# Minibinder mutations against a bacterial restriction endonuclease subunit S

The target is restriction endonuclease subunit S, from bacteria.

Target sequence: MSRAKTLNDVCELIVDCEHKTAPTQSTGYPSIRTPNIGRGQLILDNVNRVSEETYQAWTKRAIPQADDLILAREAPMGNVAIIPKNLKICLGQRTVLIRPNKRKVNPGYLCYLLLGDEVQGKILGISNGATVHHLNMKDIRNLELPELSSLSTQSKIADILSNYDRLIENNIRRIQILEEMARSLYNEWFVKFRFPGHEQTRLVISELGLIPERWKVEKLEN

Starting binder sequence: MDLMELFLEVLLEIRKGATPEDIKEMVKDLSPEDKAEMRELLEAMADVSDGSKEFKKFTDKVFDN

Backbone model:
């Protein structure tokens, strides 16, 4: 009854990236660095790319595959994304490859679980008080998880969250400002469910949906 | 039977500010087995949410007596 499960307990492997900068080129395989790791999804805009030879060298420890997760060790620490089907990538610096053991945890569910405020709070606690936040491999492997629901429940939650993410993406291009107000409520809900009254920042309506008031100026400049 | 549909409706009502008593009413006629599944779904959703601690306390208020 004793110990909470750790990330290592529910994963088939957890592998560090190569600790050197990959030679890049204009075409080729994506090399995933921390800016490419969003909150659940990879961000491939302007992604670095590598040759076949570099890809082979950078995947010697493990070949990333669909349903693996990629964790950012810093800048920003703790972001996690799942690798989609039909994408060959290698790991750039300051990233970690996490392969869930599918007999113990649903990969999509684990991705969302790692992004929840309970686990993110534990990640922040590891680097408490530091000016530069960094996760070492020991801390990653020993990361305590909440008690896991059944695989059936995990699958149902993961399906709900991923379906809402896809629905939002498909409909954002076709929605007028007034419809965006209704959809922005769903967008906040889908990506990360927030229990009412948890927010500490005033939210405002924007073209991207409900966002923290402080984000409006910075996001619009990009 | 659409327990998953009811689950989604429960989440929407919680987002709208429903109280534990409101949710208790929504789920009152579920079998004990379906109530247990609903609780498990809400607890798992809380684990992937912001405000997880408050969400779990809310869930406890719905099902504990």
């Amino acid at each position: 009854m004793s110990r909470a499960k750790t990330l290592n307990d529910v994963c088939e492997l957890i592998v560090d990236c190569e600790h050197k900068t990959a030679p890049t080129q204009s075409t080729g395989y994506p090399s995933i660095r921390t800016p490419n790791i969003g909150r659940g999804q990879l961000i491939l805009d302007n992604v670095n790319r590598v040759s076949e030879e570099t890809y082979q060298a950078w995947t010697k420890r493990a070949i990333p595959q669909a349903d693996d997760l990629i964790l950012a060790r810093e800048a920003p620490m703790g972001n996690v994304a799942i690798i989609p089907k039909n994408l060959k990538i290698c790991l750039g610096q300051r990233t970690v490859l996490i392969r869930p053991n599918k007999r113990k945890v649903n990969p999509g569910y684990l991705c969302y679980l790692l992004l929840g405020d309970e686990v993110q709070g534990k990640i922040l606690g590891i680097s408490n008080g530091a000016t530069v936040h960094h996760l070492n491999m020991k801390d990653i492997r020993n990361l305590e998880l909440p008690e896991l629901s059944s695989l059936s429940t995990q699958s149902k939650i993961a399906d709900i969250l991923s379906n809402y993410d896809r629905l939002i993406e498909n409909n954002i291009r076709r929605i007028q400002i007034l419809e965006e107000m209704a959809r922005s409520l769903y967008n906040e809900w889908f990506v990360k469910f927030r229990f009412p009254g948890h927010e500490q920042t005033r939210l405002v309506i924007s073209e991207l949906g409900l966002i923290p008031e402080r984000w409006k100026v910075e996001k619009l400049e990009n | 039977m659409d327990l998953m549909e009811l689950f989604l409706e429960v989440l929407l009502e919680i987002r709208k500010g429903a109280t534990p008593e409101d949710i208790k009413e929504m789920v009152k006629d579920l079998s004990p087995e379906d109530k247990a599944e609903m609780r498990e779904l809400l607890e798992a959703m809380a684990d992937v949410s912001d405000g997880s601690k408050e969400f779990k306390k809310f869930t406890d208020k719905v099902f504990d007596n």

All structures and effects on binding described here are computed predictions, not measurements.

Design 1. The binder takes three mutations: E to R at position 40, E to M at 54 and K to A at 56. In the parent, here the starting binder, E40 hydrogen bonds to target S150 and T153, E54 rests on target F195, and K56 forms a salt bridge with target E118. Predicted affinity decreases sharply, and the parent is kept. The variant cannot be placed reliably on the target. Lost polar pairings are a plausible cause, but no single mutation can be blamed.

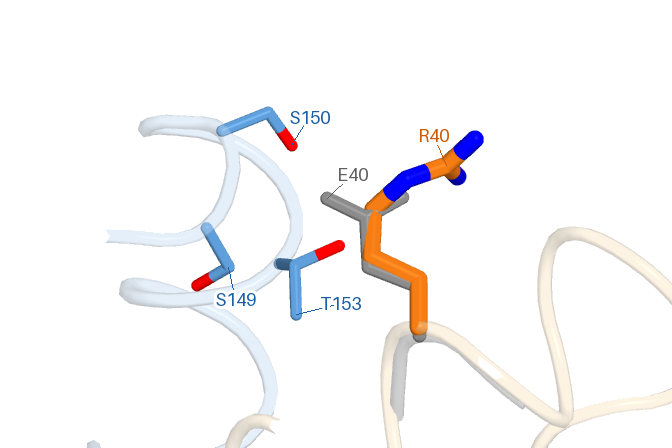
E to R at position 40 beside target S149, S150 and T153, with the old side chain gray, the new one orange and target residues blue. Only one of the repeated predictions is pictured each time, with dashes for its possible hydrogen bonds; the text follows the consensus of the predictions, so the two can differ.

Design 2. G to N at position 51 changes a loop residue whose backbone hydrogen bonds to target D117. Predicted affinity holds about level, so the parent stays. The binder shifts, keeping that bond and adding one from its S52 to D117, without evident benefit.

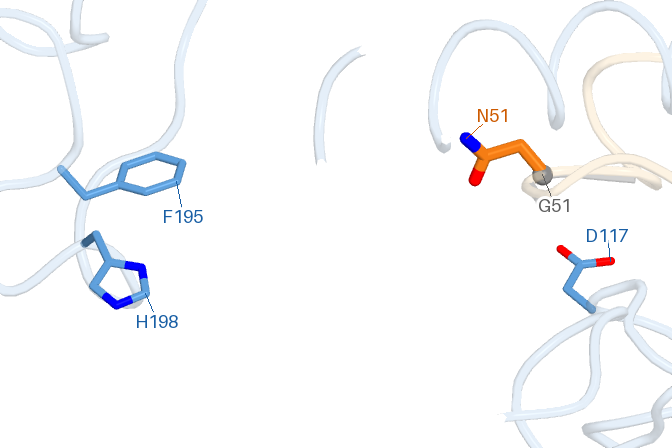
G to N at position 51, with target D117, F195 and H198.

Design 3. V to A at position 48 trims a helix 3 side chain nestled among target Y109, Y112, L113 and L161. The result is a large decrease in predicted affinity, and valine stays. No dependable binding mode emerges; alanine probably leaves this hydrophobic pocket underfilled.

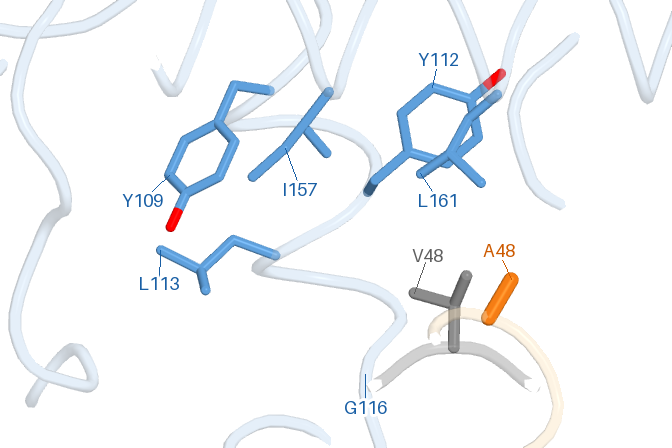
V to A at position 48 among target Y109, Y112, L113 and L161.

Design 4. This design combines E to K at position 40, M to Y at 45 and F to M at 58. The parent's E40 bonds to target S150 and T153, its M45 lies against target I157 and L161, and its F58 meets target F195. Predicted affinity decreases, and the set is dropped. The bound arrangement is uncertain. Lysine cannot accept hydrogen bonds as glutamate does, which may contribute, but the three effects are not separated.

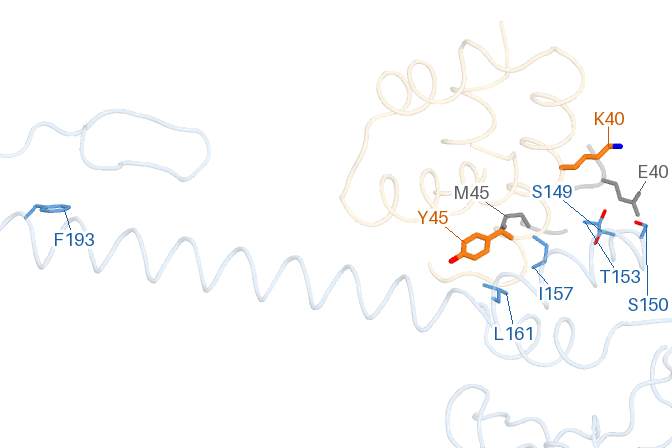
M to Y at position 45 and E to K at 40, with target S150, T153, I157 and L161.

Design 5. F to W at position 58 enlarges the helix 4 ring that leans on target F195. Predicted affinity decreases, leaving the parent in place. The bulkier indole may fit poorly, though there is no trustworthy complex to confirm it.

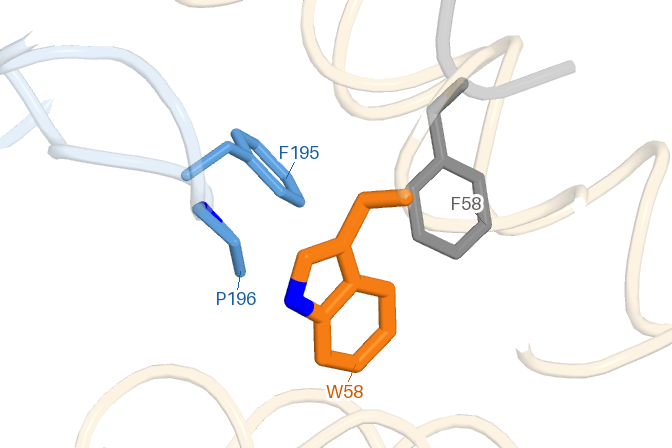
F to W at position 58, near target F195 and P196.

Design 6. S to A at position 52 removes a hydroxyl at the start of helix 4, where the binder's backbone bonds to target D117. Predicted affinity decreases steeply, and serine is retained. The new contacts cannot be assigned. Serine often caps a helix, so its hydroxyl may hold this backbone in position for D117.

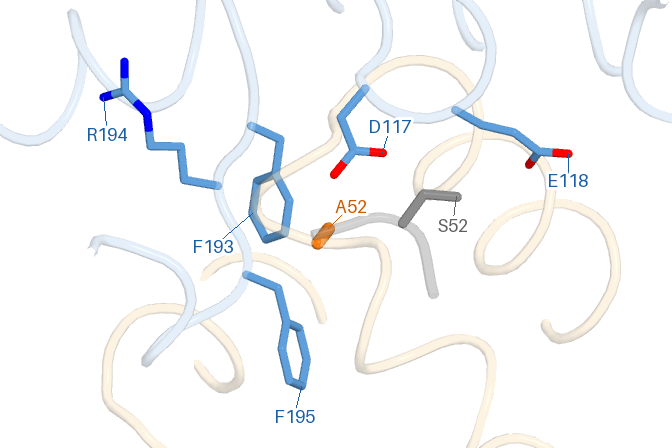
S to A at position 52, with target D117, E118 and F193.

Design 7. L to I at position 8 reshapes a helix 1 side chain that sits against target I160. There is little change in predicted affinity, and leucine remains. Isoleucine only grazes I160, suggesting that this contact tolerates looser packing.

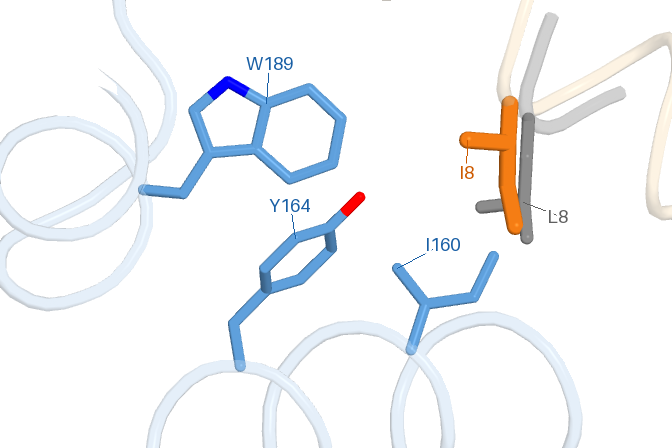
L to I at position 8, with target I160, Y164 and W189.

Design 8. V to L at position 48 adds a carbon within the pocket of target Y109, Y112, L113 and L161. Predicted affinity decreases greatly, and the mutation is discarded. No clear docking is found. Since alanine also fares badly, the pocket appears to select for valine's size and shape as well as its hydrophobicity.

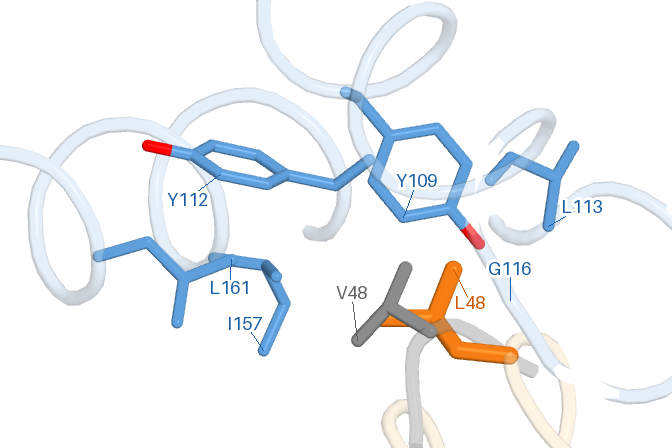
V to L at position 48 among target Y109, Y112, L113 and L161.

Design 9. Three neighbors change: D to G at position 50, G to N at 51 and S to P at 52. The parent's D50 pairs with target R194 and makes backbone bonds to target F193 and F195, while its G51 and S52 backbones bond to target D117. A large decrease in predicted affinity follows, and the parent stands. The binder's placement is unresolved. Proline lacks both serine's hydroxyl and a backbone NH, and glycine may loosen the loop; either is a likelier cause than N51, which is neutral alone in design 2.

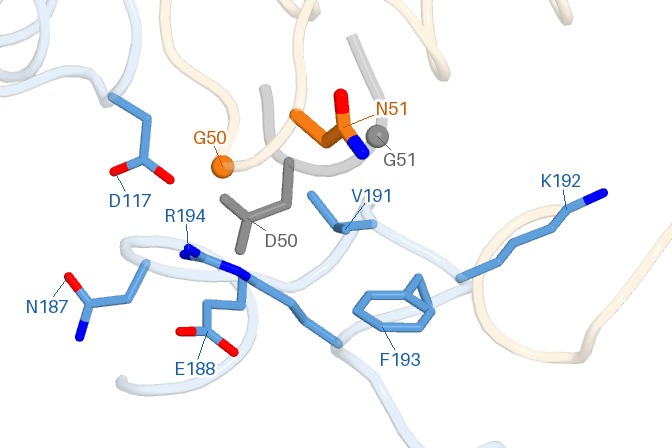
D to G at position 50 and G to N at 51, with target D117, F193 and R194.

Design 10. M to Y at position 45, now alone, replaces the helix 3 side chain lying against target I157 and L161. Predicted affinity increases, and this design becomes the parent. Tyrosine only brushes those residues, but the binder shifts and its A44 backbone gains a hydrogen bond to target Y109. The benefit may therefore come from reseating the helix. In design 4, the accompanying mutations apparently mask it.

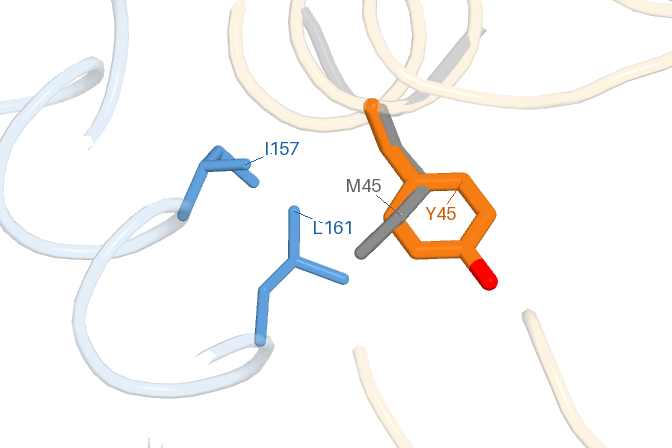
M to Y at position 45, with target I157 and L161.

Design 11. E to L at position 9 alters a helix 1 residue with no consistent target contact. Predicted affinity decreases, so glutamate is kept. The binder moves, and leucine finds no lasting partner either. The contacts do not explain the loss.

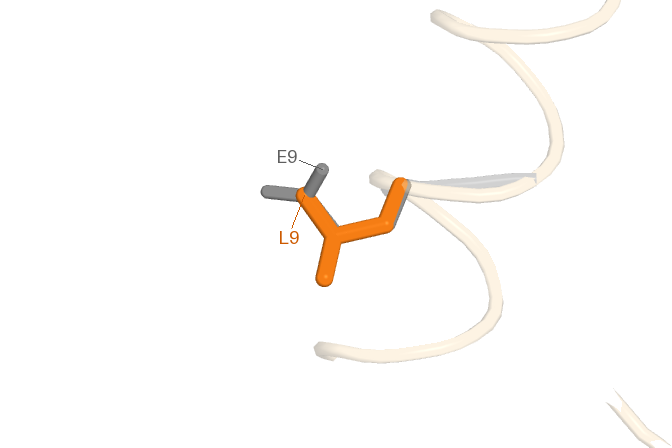
E to L at position 9, with no target residue close enough to draw.

Design 12. F to Y at position 58 adds a hydroxyl to a ring that, in this parent, no longer stays against the target. Predicted affinity is essentially unchanged, and the parent remains. Although the binder shifts, tyrosine also lacks a stable contact, which probably explains the indifference.

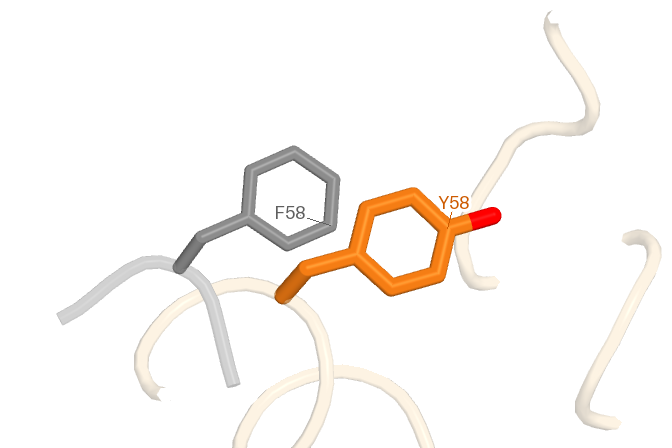
F to Y at position 58, with no target residue in drawing range.

Design 13. D to S at position 50 removes a negative charge that sits near target D117, also negative. Predicted affinity stays about the same, and serine is not adopted. It skims D117 in a shifted complex, so relieving this repulsion seems insufficient on its own.

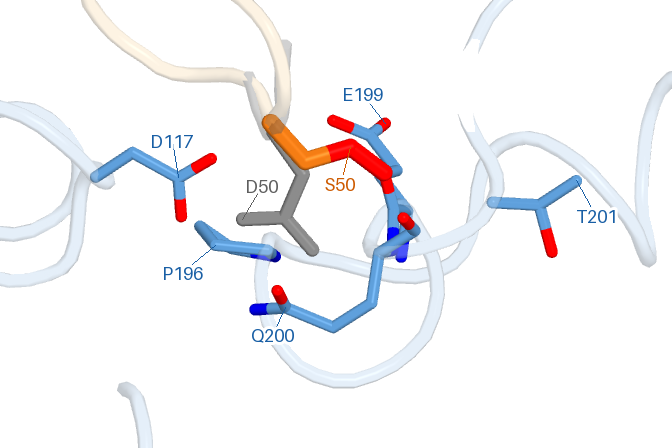
D to S at position 50, with target D117, P196 and E199.

Design 14. G to N at position 51 returns on the Y45 parent, where the glycine backbone still bonds to target D117. Predicted affinity increases, and N51 is carried forward. That bond persists as the binder moves; its S52 gains a bond to D117, and its D50 is no longer held close to that like charge. Design 2 gains the same S52 bond without benefit, so the advantage seems to depend on the seating that comes with Y45.

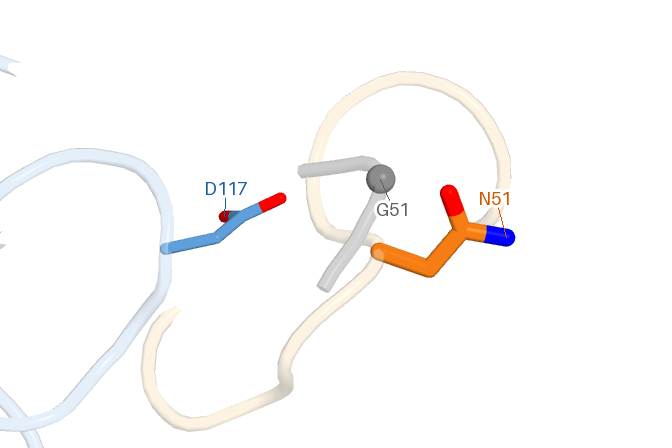
G to N at position 51 beside target D117.

Design 15. Three glutamates change: E to Y at position 5, E to V at 9 and E to Q at 40. Binder E5 and E9 have no regular target partners, whereas E40 lies against target S149 and bonds to target S150 and T153. Predicted affinity decreases sharply, and the parent is kept. In the shifted complex, Y5 and V9 remain unengaged, and Q40 retains only a glancing contact with T153. The lost hydrogen bonds are a likely cause, though design 11 shows that position 9 can also matter.

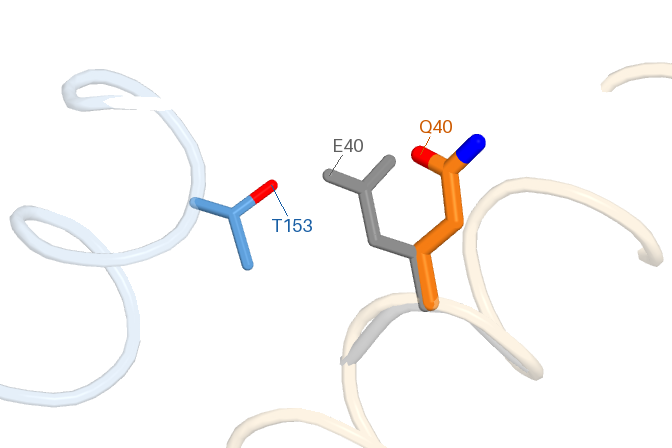
E to Q at position 40 beside target T153.

Design 16. The mutations are D to Q at position 50, F to Y at 58 and D to K at 60. Binder D50 lightly touches target R39, L115 and D117, while F58 and D60 make no sustained contact. Predicted affinity increases, and all three enter the parent. The binder shifts and Q50 hydrogen bonds to the backbone of target L115; Y58 and K60 stay unengaged. Glutamine's longer reach and donor amide offer a plausible explanation, but its contribution is not isolated.

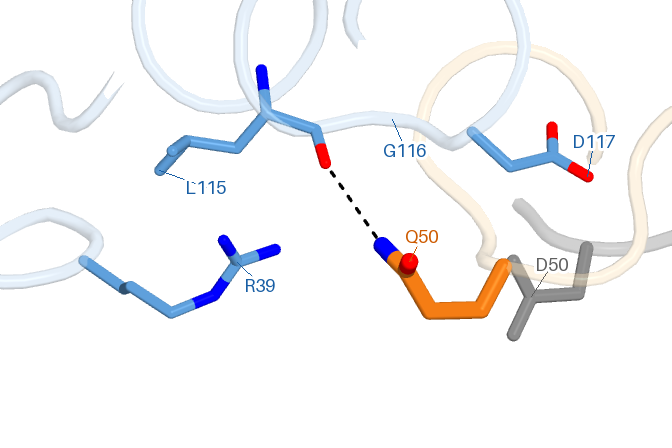
D to Q at position 50, with target R39, L115, G116 and D117.

Design 17. Q to I at position 50 replaces the amide bonded to the target's L115 backbone. Predicted affinity decreases greatly, so glutamine stays. The binder moves, the bond disappears, and isoleucine merely grazes target D117. Aspartate and serine also lack that bond on earlier parents, so a branched hydrophobic residue may carry an added cost in this polar loop.

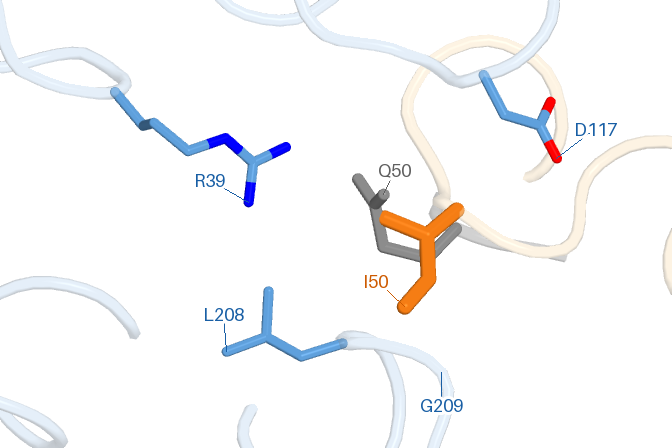
Q to I at position 50, with target R39 and D117.

Design 16 is the best overall, with a confidently modelled interface and a large increase in predicted affinity over the start. It carries M to Y at position 45, D to Q at 50, G to N at 51, F to Y at 58 and D to K at 60.

Final binder sequence: MDLMELFLEVLLEIRKGATPEDIKEMVKDLSPEDKAEMRELLEAYADVSQNSKEFKKYTKKVFDN

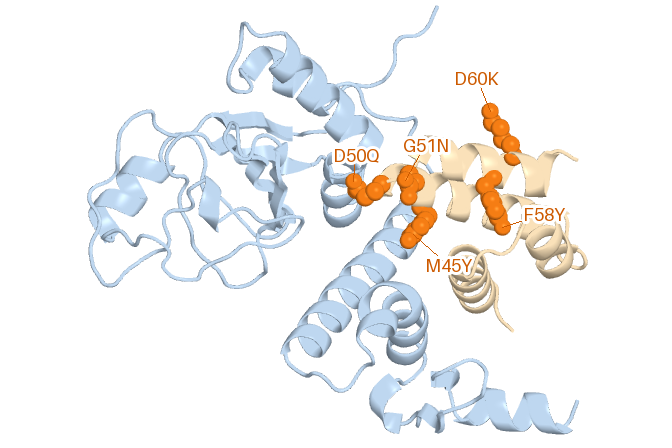
The final complex, with the target pale blue, the binder pale orange and side chains that differ from the start as orange spheres.

The predictions favor a binder anchored by helix 3. Valine at position 48 fits among target Y109, Y112, L113 and L161, and tyrosine at 45 appears to help seat the helix. Glutamate at 40 bonds to target S150 and T153; every design replacing it loses predicted affinity, although each includes other mutations. Hydrophobic binder residues M4, F7, L8 and L41 cover the target helix around K156, I157 and I160, while binder E37 and K56 form salt bridges with target K156 and E118, respectively.

Around target L115 and D117, the predictions favor polar binder residues: glutamine at 50, asparagine at 51 alongside Y45, and serine at 52. They argue against alanine or leucine at 48, isoleucine at 50, alanine at 52, leucine at 9 and, on the starting binder, tryptophan at 58.